# Minibinder design against prefoldin subunit 2

The target was prefoldin subunit 2 from Bilateria, part of a chaperone complex that delivers unfolded proteins to a chaperonin.

Target sequence: MSNTSSGKGTKSKSNEEVFAGFQTLRNEQRQLANKISELEMDLNEHKIVIETLQAVEPKRKCFRMIGGVLVERTVAEILPELETNLERLPSAIQTLNEQLAHKGQEINDYIEKHDIRVQRGAQQPTEAPSQDSPNAKSNVLVASG

The site combined helices with a β-hairpin. The target's helices presented acidic residues such as Asp42 and Glu45 alongside hydrophobic ones, including Ile48, Val49, Leu53, Ile78 and Leu82. The hairpin offered a strand from Lys61 to Ile66, turned at Gly67 and Gly68, and returned through Leu70.

Starting binder, 76 residues: QSFAERLEEVLRRFEGRREPRAFVLRRPGFELVIYRYRGRPAFIVVIPPDADEDDEEERARLLDEIAEALEEAARQ

Structure prediction before any mutation:
Amino acid sequence: MSNTSSGKGTKSKSNEEVFAGFQTLRNEQRQLANKISELEMDLNEHKIVIETLQAVEPKRKCFRMIGGVLVERTVAEILPELETNLERLPSAIQTLNEQLAHKGQEINDYIEKHDIRVQRGAQQPTEAPSQDSPNAKSNVLVASG
Amino acid sequence: QSFAERLEEVLRRFEGRREPRAFVLRRPGFELVIYRYRGRPAFIVVIPPDADEDDEEERARLLDEIAEALEEAARQ
Repeated sequence: MSNTSSGKGTKSKSNEEVFAGFQTLRNEQRQLANKISELEMDLNEHKIVIETLQAVEPKRKCFRMIGGVLVERTVAEILPELETNLERLPSAIQTLNEQLAHKGQEINDYIEKHDIRVQRGAQQPTEAPSQDSPNAKSNVLVASG
Repeated sequence: QSFAERLEEVLRRFEGRREPRAFVLRRPGFELVIYRYRGRPAFIVVIPPDADEDDEEERARLLDEIAEALEEAARQ
């Protein structure tokens, strides 16, 4: 026999769950935007370094340091590495911008699905403090020093 | 104290000059350009063709000092 209890399927999420879901999406959107901004700065810096080295003859002696390691190179050896990095950045930025656009659509869909602008649940649970705020991860939560 | 302030102190300590959008240290014997590589500080030093070879050890020592200062400035 069918088990069609007219229970109530768990169709409605509490206002707290709806709000938490919205905040999660907004946080993801913000993280994408921050990453894009970071990569755009890397892109600009690489352009400047490459322009500087392009004005130097290819056999000119150079030193490059990354992570505390100083290595002797020539401009001809360094420039291709920088150009390869430069070439990858636009594609990475484009991919993130596409993800950002999809996240924006996802947020808009979430707003429509839950009718957020019209919904006035009296219960505004305390925004559980950032269910998605891992800034305490890097810091010790130890009470004693 | 901000990263930019700490970096300007490093440039001043080693008689460097800041340009827009780039941190450049120019001295007799080399030019240093600072940038970021995958979120980490990096730099490239260009040795001009008329650099005095007798100064190579002193130049290497100076570059090590600058590298340490830049790493410390970036750690904040």

The binder's third strand and the following loop paired with the target's strand, through backbone hydrogen bonds from binder Phe43, Val45 and Ile47 to target Met65, Phe63 and Lys61, respectively. Its second strand lay against the target's helices.

All structures and binding outcomes described here came from computation, and none was measured. Each mutant was made from, and compared with, the parent sequence, meaning the best binder up to that point.

## The second strand and the hairpin turn

The mutant combining Tyr37 to Phe with Glu71 to Leu was inferior by the score. In the parent sequence, Tyr37 on the second strand rested against target Ile66 and Asn85, while Glu71 on the second helix only grazed target Met65, Gly67 and Gly68. Both mutations removed polar groups, which may have mattered beside an asparagine and an exposed turn. The mutant could not be placed reliably on the target, however, and neither change was tested alone.

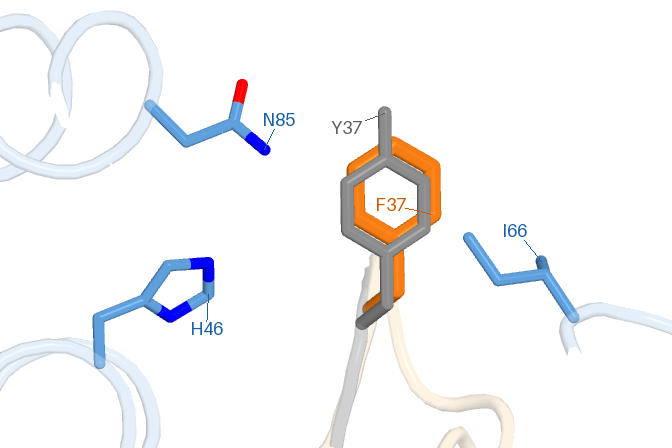
Tyr37 to Phe near target His46, Ile66 and Asn85, with the old side chain in gray, the new one in orange and target residues in blue. The close-ups each come from a single predicted structure, whose polar contacts are dashed; some don't hold up in repeat predictions, and the text doesn't count them.

Arg36 to Asn, Tyr37 to Gln and Pro41 to Gln together also gave an inferior score. Binder Arg36 had lain against target Glu45 and hydrogen-bonded to it through the backbone, and Pro41, on the third strand, had brushed the target's hairpin turn. The mutant gave up a positive charge beside an acidic helix, an aromatic ring and a rigid proline all at once. Any of these losses could have contributed, and no dependable binding pose emerged.

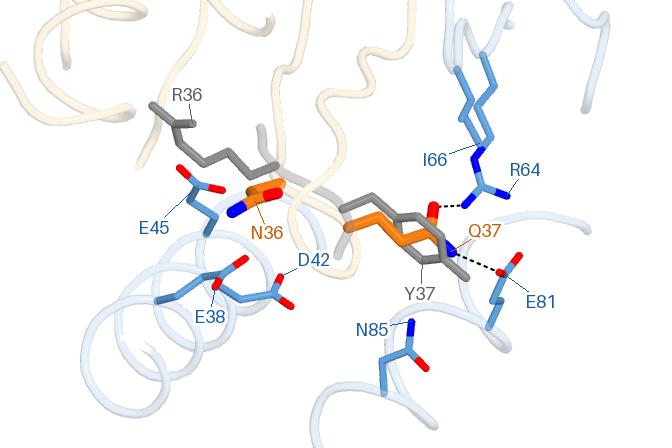
Arg36 to Asn and Tyr37 to Gln, with target Glu38, Asp42, Glu45, Arg64, Ile66, Glu81 and Asn85.

## Along the paired strand

Pairing Pro49 to Ala with Ala67 to Phe proved inferior by the score. Binder Pro49, in the loop after the third strand, had touched target Arg60, and Ala67, on the second helix, had sat against target Met65. A phenyl ring may have been too bulky for a space that held a methyl group, but the mutant's position was uncertain and the loop change could also have played a part.

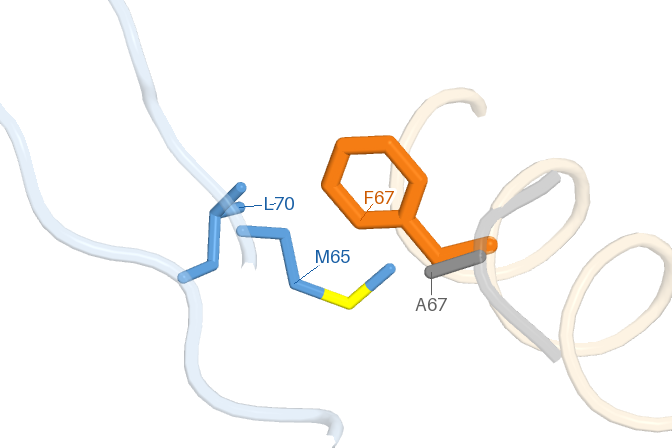
Ala67 to Phe near target Met65 and Leu70, with the mutant overlaid on the parent's pose.

Phe43 to Glu, on its own, scored as inferior to the parent sequence. Binder Phe43 had paired its backbone with target Met65 while its ring lay on Met65 and Leu70. Burying a carboxylate against such nonpolar side chains is generally costly, which may be why no convincing complex was predicted.

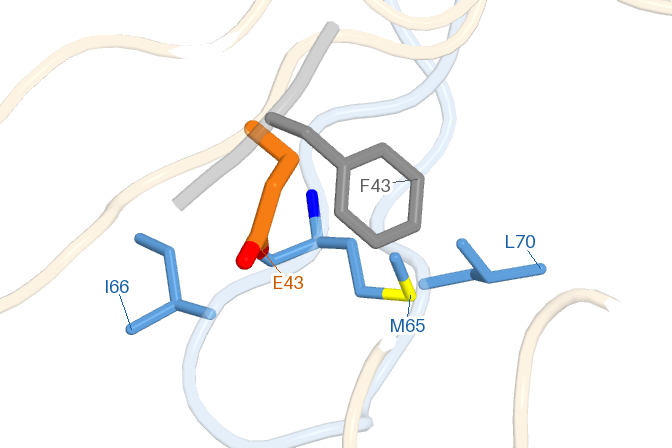
Phe43 to Glu, with target Met65, Ile66 and Leu70.

Phe43 to Tyr was likewise inferior by the score. It kept the ring that had covered target Met65 and Leu70 and added only a hydroxyl, yet the binding mode became uncertain. The hydroxyl may have been hard to accommodate in this parent's arrangement, though the contacts did not establish that.

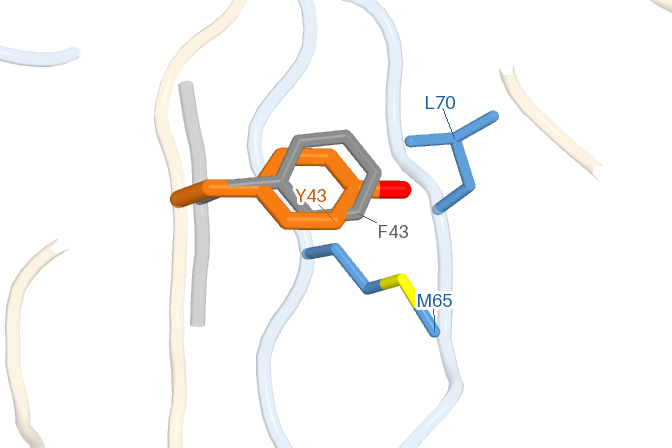
Phe43 to Tyr beside target Met65 and Leu70.

With Phe43 to Leu, the score was again inferior. Leucine remained hydrophobic but offered a smaller, branched surface to target Met65 and Leu70, and the mutant had no reliable placement. This suggested that shape mattered here as well as hydrophobicity. All of these mutants were set aside, leaving the starting binder as the parent sequence.

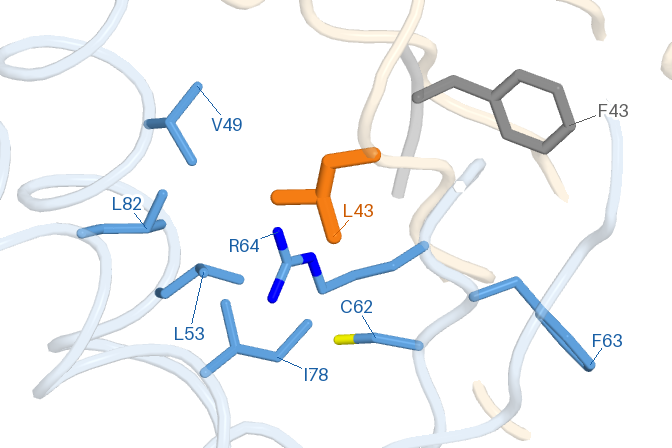
Phe43 to Leu, drawn with target Val49, Leu53, Cys62, Phe63, Arg64, Ile78 and Leu82.

## The sheet face and the loop beside target Arg60

Val33 to Asp with Pro49 to Glu was superior by the score, and this mutant became the parent sequence. On the second strand, Val33 had packed against target Val49, whereas Asp33 only skimmed target Val49 and Thr52. Binder Glu49 kept the proline's contact with target Arg60, now offering an opposite charge, although it also came close to the like charge of target Glu57. Elsewhere, binder Val45, Leu63 and Glu71 gained contacts with target Phe63, Leu70 and Gly67, respectively. The benefit may have come from closer seating on the hairpin, but it could not be assigned to either mutation.

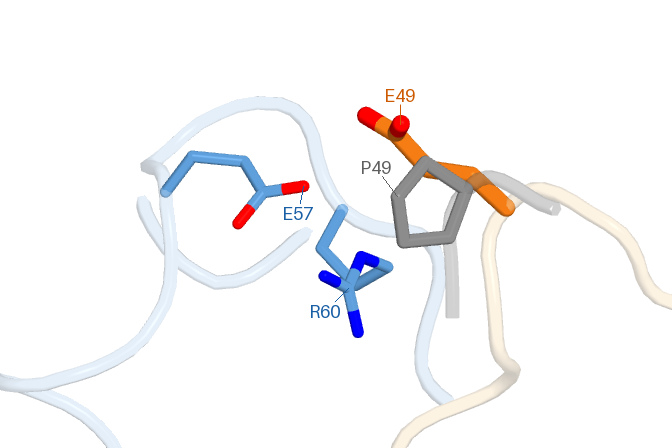
Pro49 to Glu, with target Glu57 and Arg60.

Val24 to Ile was far inferior by the score. Val24, on the binder's first strand, had made no lasting contact with the target, yet one extra methylene left the mutant without a trustworthy pose. The contacts did not explain this.

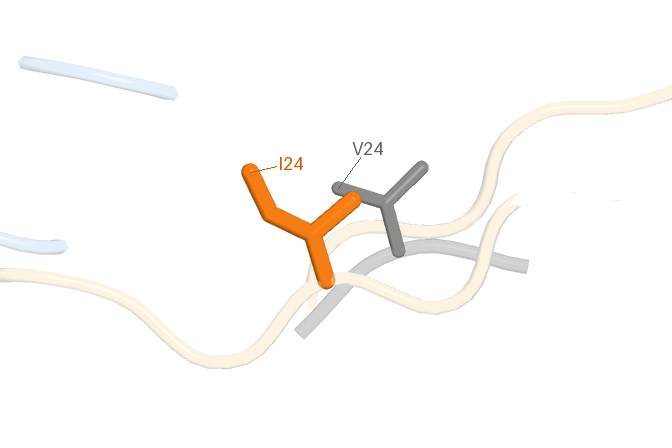
Val24 to Ile, with no target residue close enough to be drawn.

The score for Val46 to Ile together with Ile47 to Leu was inferior. At the end of the third strand, Val46 had touched target Arg60 and Cys62, while Ile46 touched Leu53 and Cys62. Binder Leu47 kept the backbone pairing with target Lys61 and the packing on Lys61 and Phe63, and added a backbone hydrogen bond to Arg60. Binder Arg21 also reached target Asn44, but binder Leu63 lost target Leu70. The gains may not have made up for the looser hold on the hairpin.

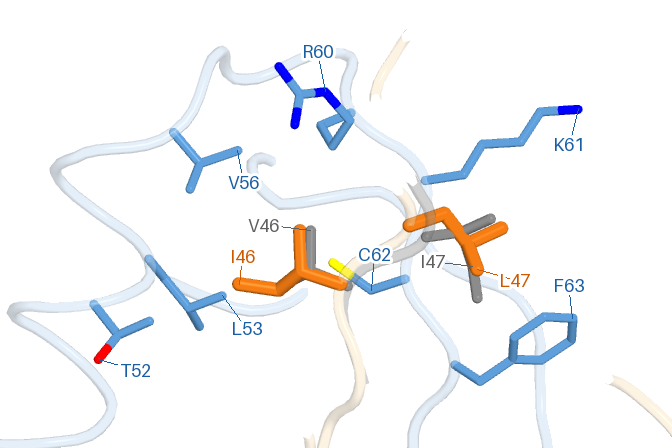
Val46 to Ile and Ile47 to Leu, with target Thr52, Leu53, Val56, Arg60, Lys61, Cys62 and Phe63.

## Aromatic contacts and neighboring positions

Tyr35 to Trp combined with Phe43 to Leu gave a far inferior score. Binder Tyr35, on the second strand, had nestled among target His46, Val49 and Leu82, where the larger indole may not have fitted. The prediction did not settle on a complex, and because Leu43 had already scored poorly alone, the cost of the tryptophan remained unknown.

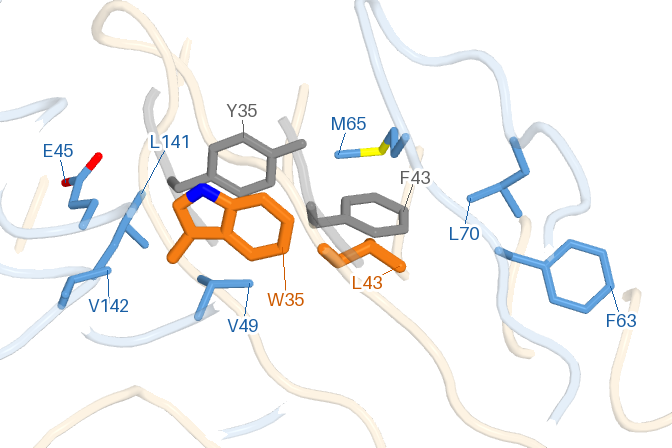
Tyr35 to Trp and Phe43 to Leu, drawn with target Glu45, Val49, Phe63, Met65, Leu70, Leu141 and Val142.

Phe43 to Tyr, now on the parent sequence carrying Asp33 and Glu49, was far inferior by the score. The phenylalanine had still lain on target Met65 and Leu70, and adding the hydroxyl again made the placement unreliable. The two inherited mutations had apparently done nothing to accommodate it.

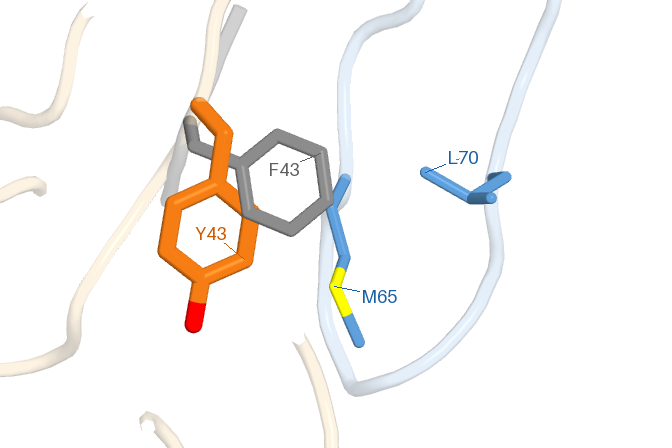
Phe43 to Tyr, with target Met65 and Leu70.

A mutant with Pro41 to Asn and Glu49 to Tyr scored as far inferior. Binder Pro41 had made only glancing contact with target Met65, Ile66 and Gly67, so any role it had was probably in shaping the third strand. Tyr49 removed the negative charge near target Glu57, but also beside target Arg60. With no credible pose, the two effects could not be separated.

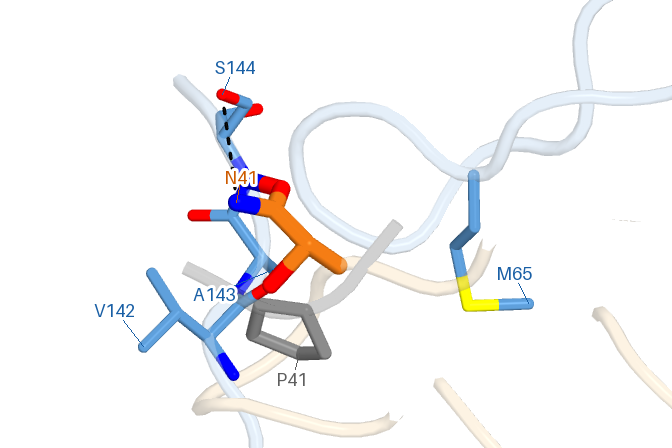
Pro41 to Asn, drawn with target Met65, Val142, Ala143 and Ser144.

Phe43 to Lys, Glu49 to Ala and Ala60 to Leu together were far inferior by the score. Lysine put a charge where the ring had met target Met65 and Leu70, and alanine shortened the side chain that had reached target Arg60. Binder Ala60, on the second helix, had no persistent target contact. The lysine was a plausible cause, but it was not tested alone and the complex was too uncertain to interpret.

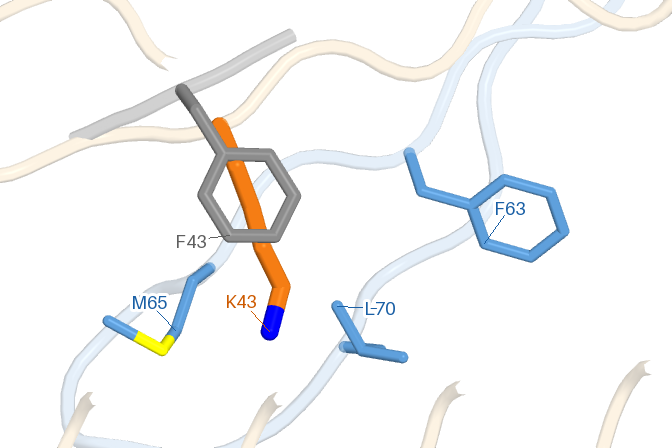
Phe43 to Lys, with target Phe63, Met65 and Leu70.

Ala51 to Phe came out inferior by the score. Neither side chain at this binder loop position held a contact with the target. Binder Asp33 gained a hydrogen bond to target Thr52, and binder Ile47 a backbone hydrogen bond to target Arg60, so the contacts did not account for the decline. The Asp33 and Glu49 binder remained the parent sequence.

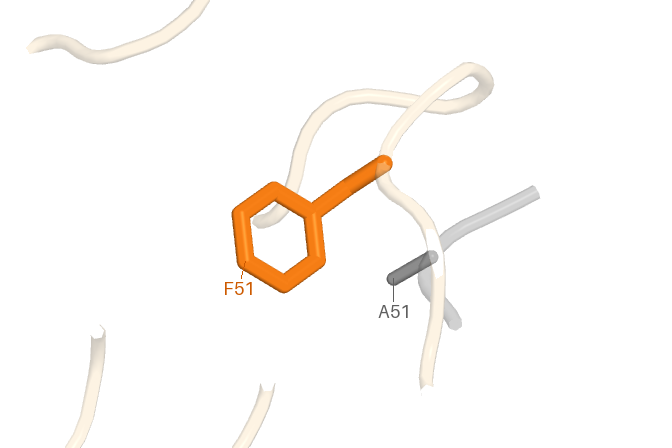
Ala51 to Phe, with no target residue near enough to be shown.

## Around target Arg64 and the face of the hairpin

Tyr37 to Glu was superior by the score and was carried forward. Where the tyrosine had rested on target Ile66 and Asn85, the glutamate formed a salt bridge with target Arg64 and a hydrogen bond to Asn85. Neighboring binder Arg36 gained packing on target Met41 and a salt bridge with target Glu45. As the only mutation, Glu37 could be credited, probably because it complemented the arginine's charge. The phenylalanine and glutamine tried earlier, both alongside other mutations, could not have made that salt bridge.

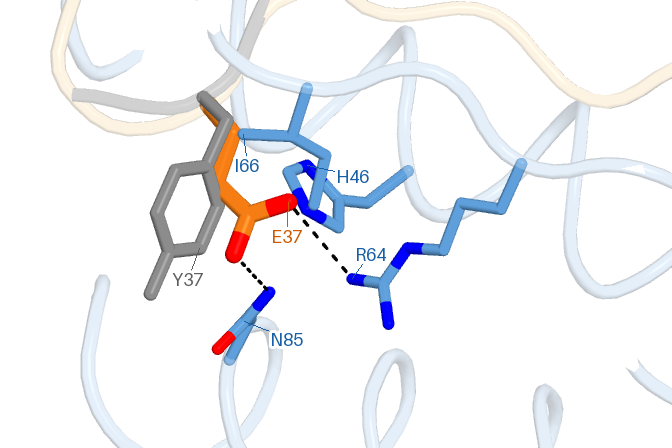
Tyr37 to Glu, with target His46, Arg64, Ile66 and Asn85.

The combination of Glu8 to Arg, Val24 to Ile and Phe43 to Tyr was far superior by the score, and all three were kept. Binder Glu8 and Val24 had made no regular target contacts. Arg8, on the first helix, now hydrogen-bonded to the backbone of target Gly68 and lay against Leu70, while Ile24 reached target Ile48. Binder Tyr43 kept the backbone pairing and packing with target Met65 but no longer touched Leu70.

The pose also shifted. Binder Phe3, Ala4 and Leu7 settled onto target Phe63, while binder Arg36 lost its packing on target Met41 and its salt bridges with Asp42 and Glu45. Ile24 and Tyr43 had each been inferior alone in earlier parents, so their value seemed to depend on context. The first helix's new footing was a plausible source of the gain, but Arg8 was never tested separately.

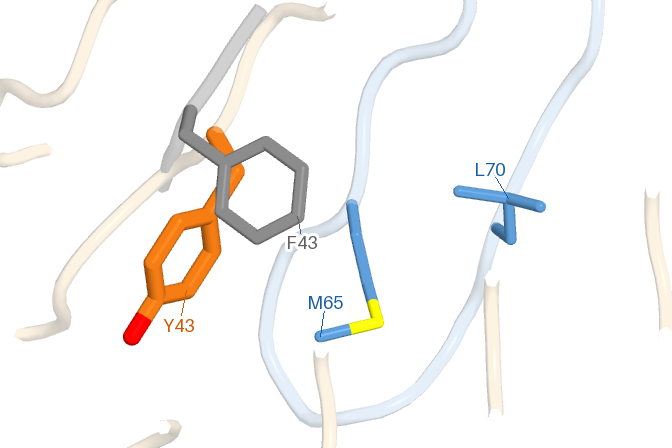
Phe43 to Tyr, shown with target Met65 and Leu70.

## What the target wanted from a binder

That triple mutant was the best design overall, far superior to the starting binder by the score and with a confidently predicted interface. It differed from the start by Arg8, Ile24, Asp33, Glu37, Tyr43 and Glu49.

Final sequence: QSFAERLREVLRRFEGRREPRAFILRRPGFELDIYRERGRPAYIVVIPEDADEDDEEERARLLDEIAEALEEAARQ

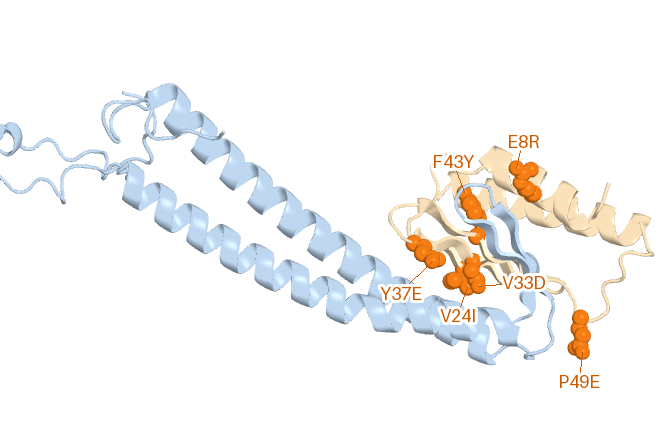
The whole final complex, with the target in pale blue, the binder in pale orange and the side chains that differ from the start as orange spheres.

The predictions favored a binder that paired with the target's strand and covered the hairpin's hydrophobic face. Binder positions 43, 45 and 47 supplied the backbone pairing with target Met65, Phe63 and Lys61, and nonpolar Ala42, Ile44 and Val46 packed alongside. On the first helix, Phe3, Ala4, Leu7 and Leu11 covered target Phe63, Leu70 and Met65, while Arg8 and nearby Glu15 hydrogen-bonded to the backbone of the target's turn.

Toward the target's helices, the best model placed binder Tyr35 among target His46, Val49 and Leu82, and binder Ile24 on target Ile48. It also matched charges, with binder Arg21 facing target Asp42 and Glu45 and binder Glu49 beside target Arg60. The best-supported single choice was glutamate at binder position 37, opposite target Arg64 and Asn85.

The predictions favored an aromatic ring at binder position 43 over leucine or a charged residue, with tyrosine succeeding only in the company of Arg8, Ile24 and Glu37. They argued against phenylalanine at binder position 51 and against the Ile46 and Leu47 pair. More tentatively, since these changes always came with others, they discouraged replacing binder Pro41 or enlarging binder Tyr35 or Ala67.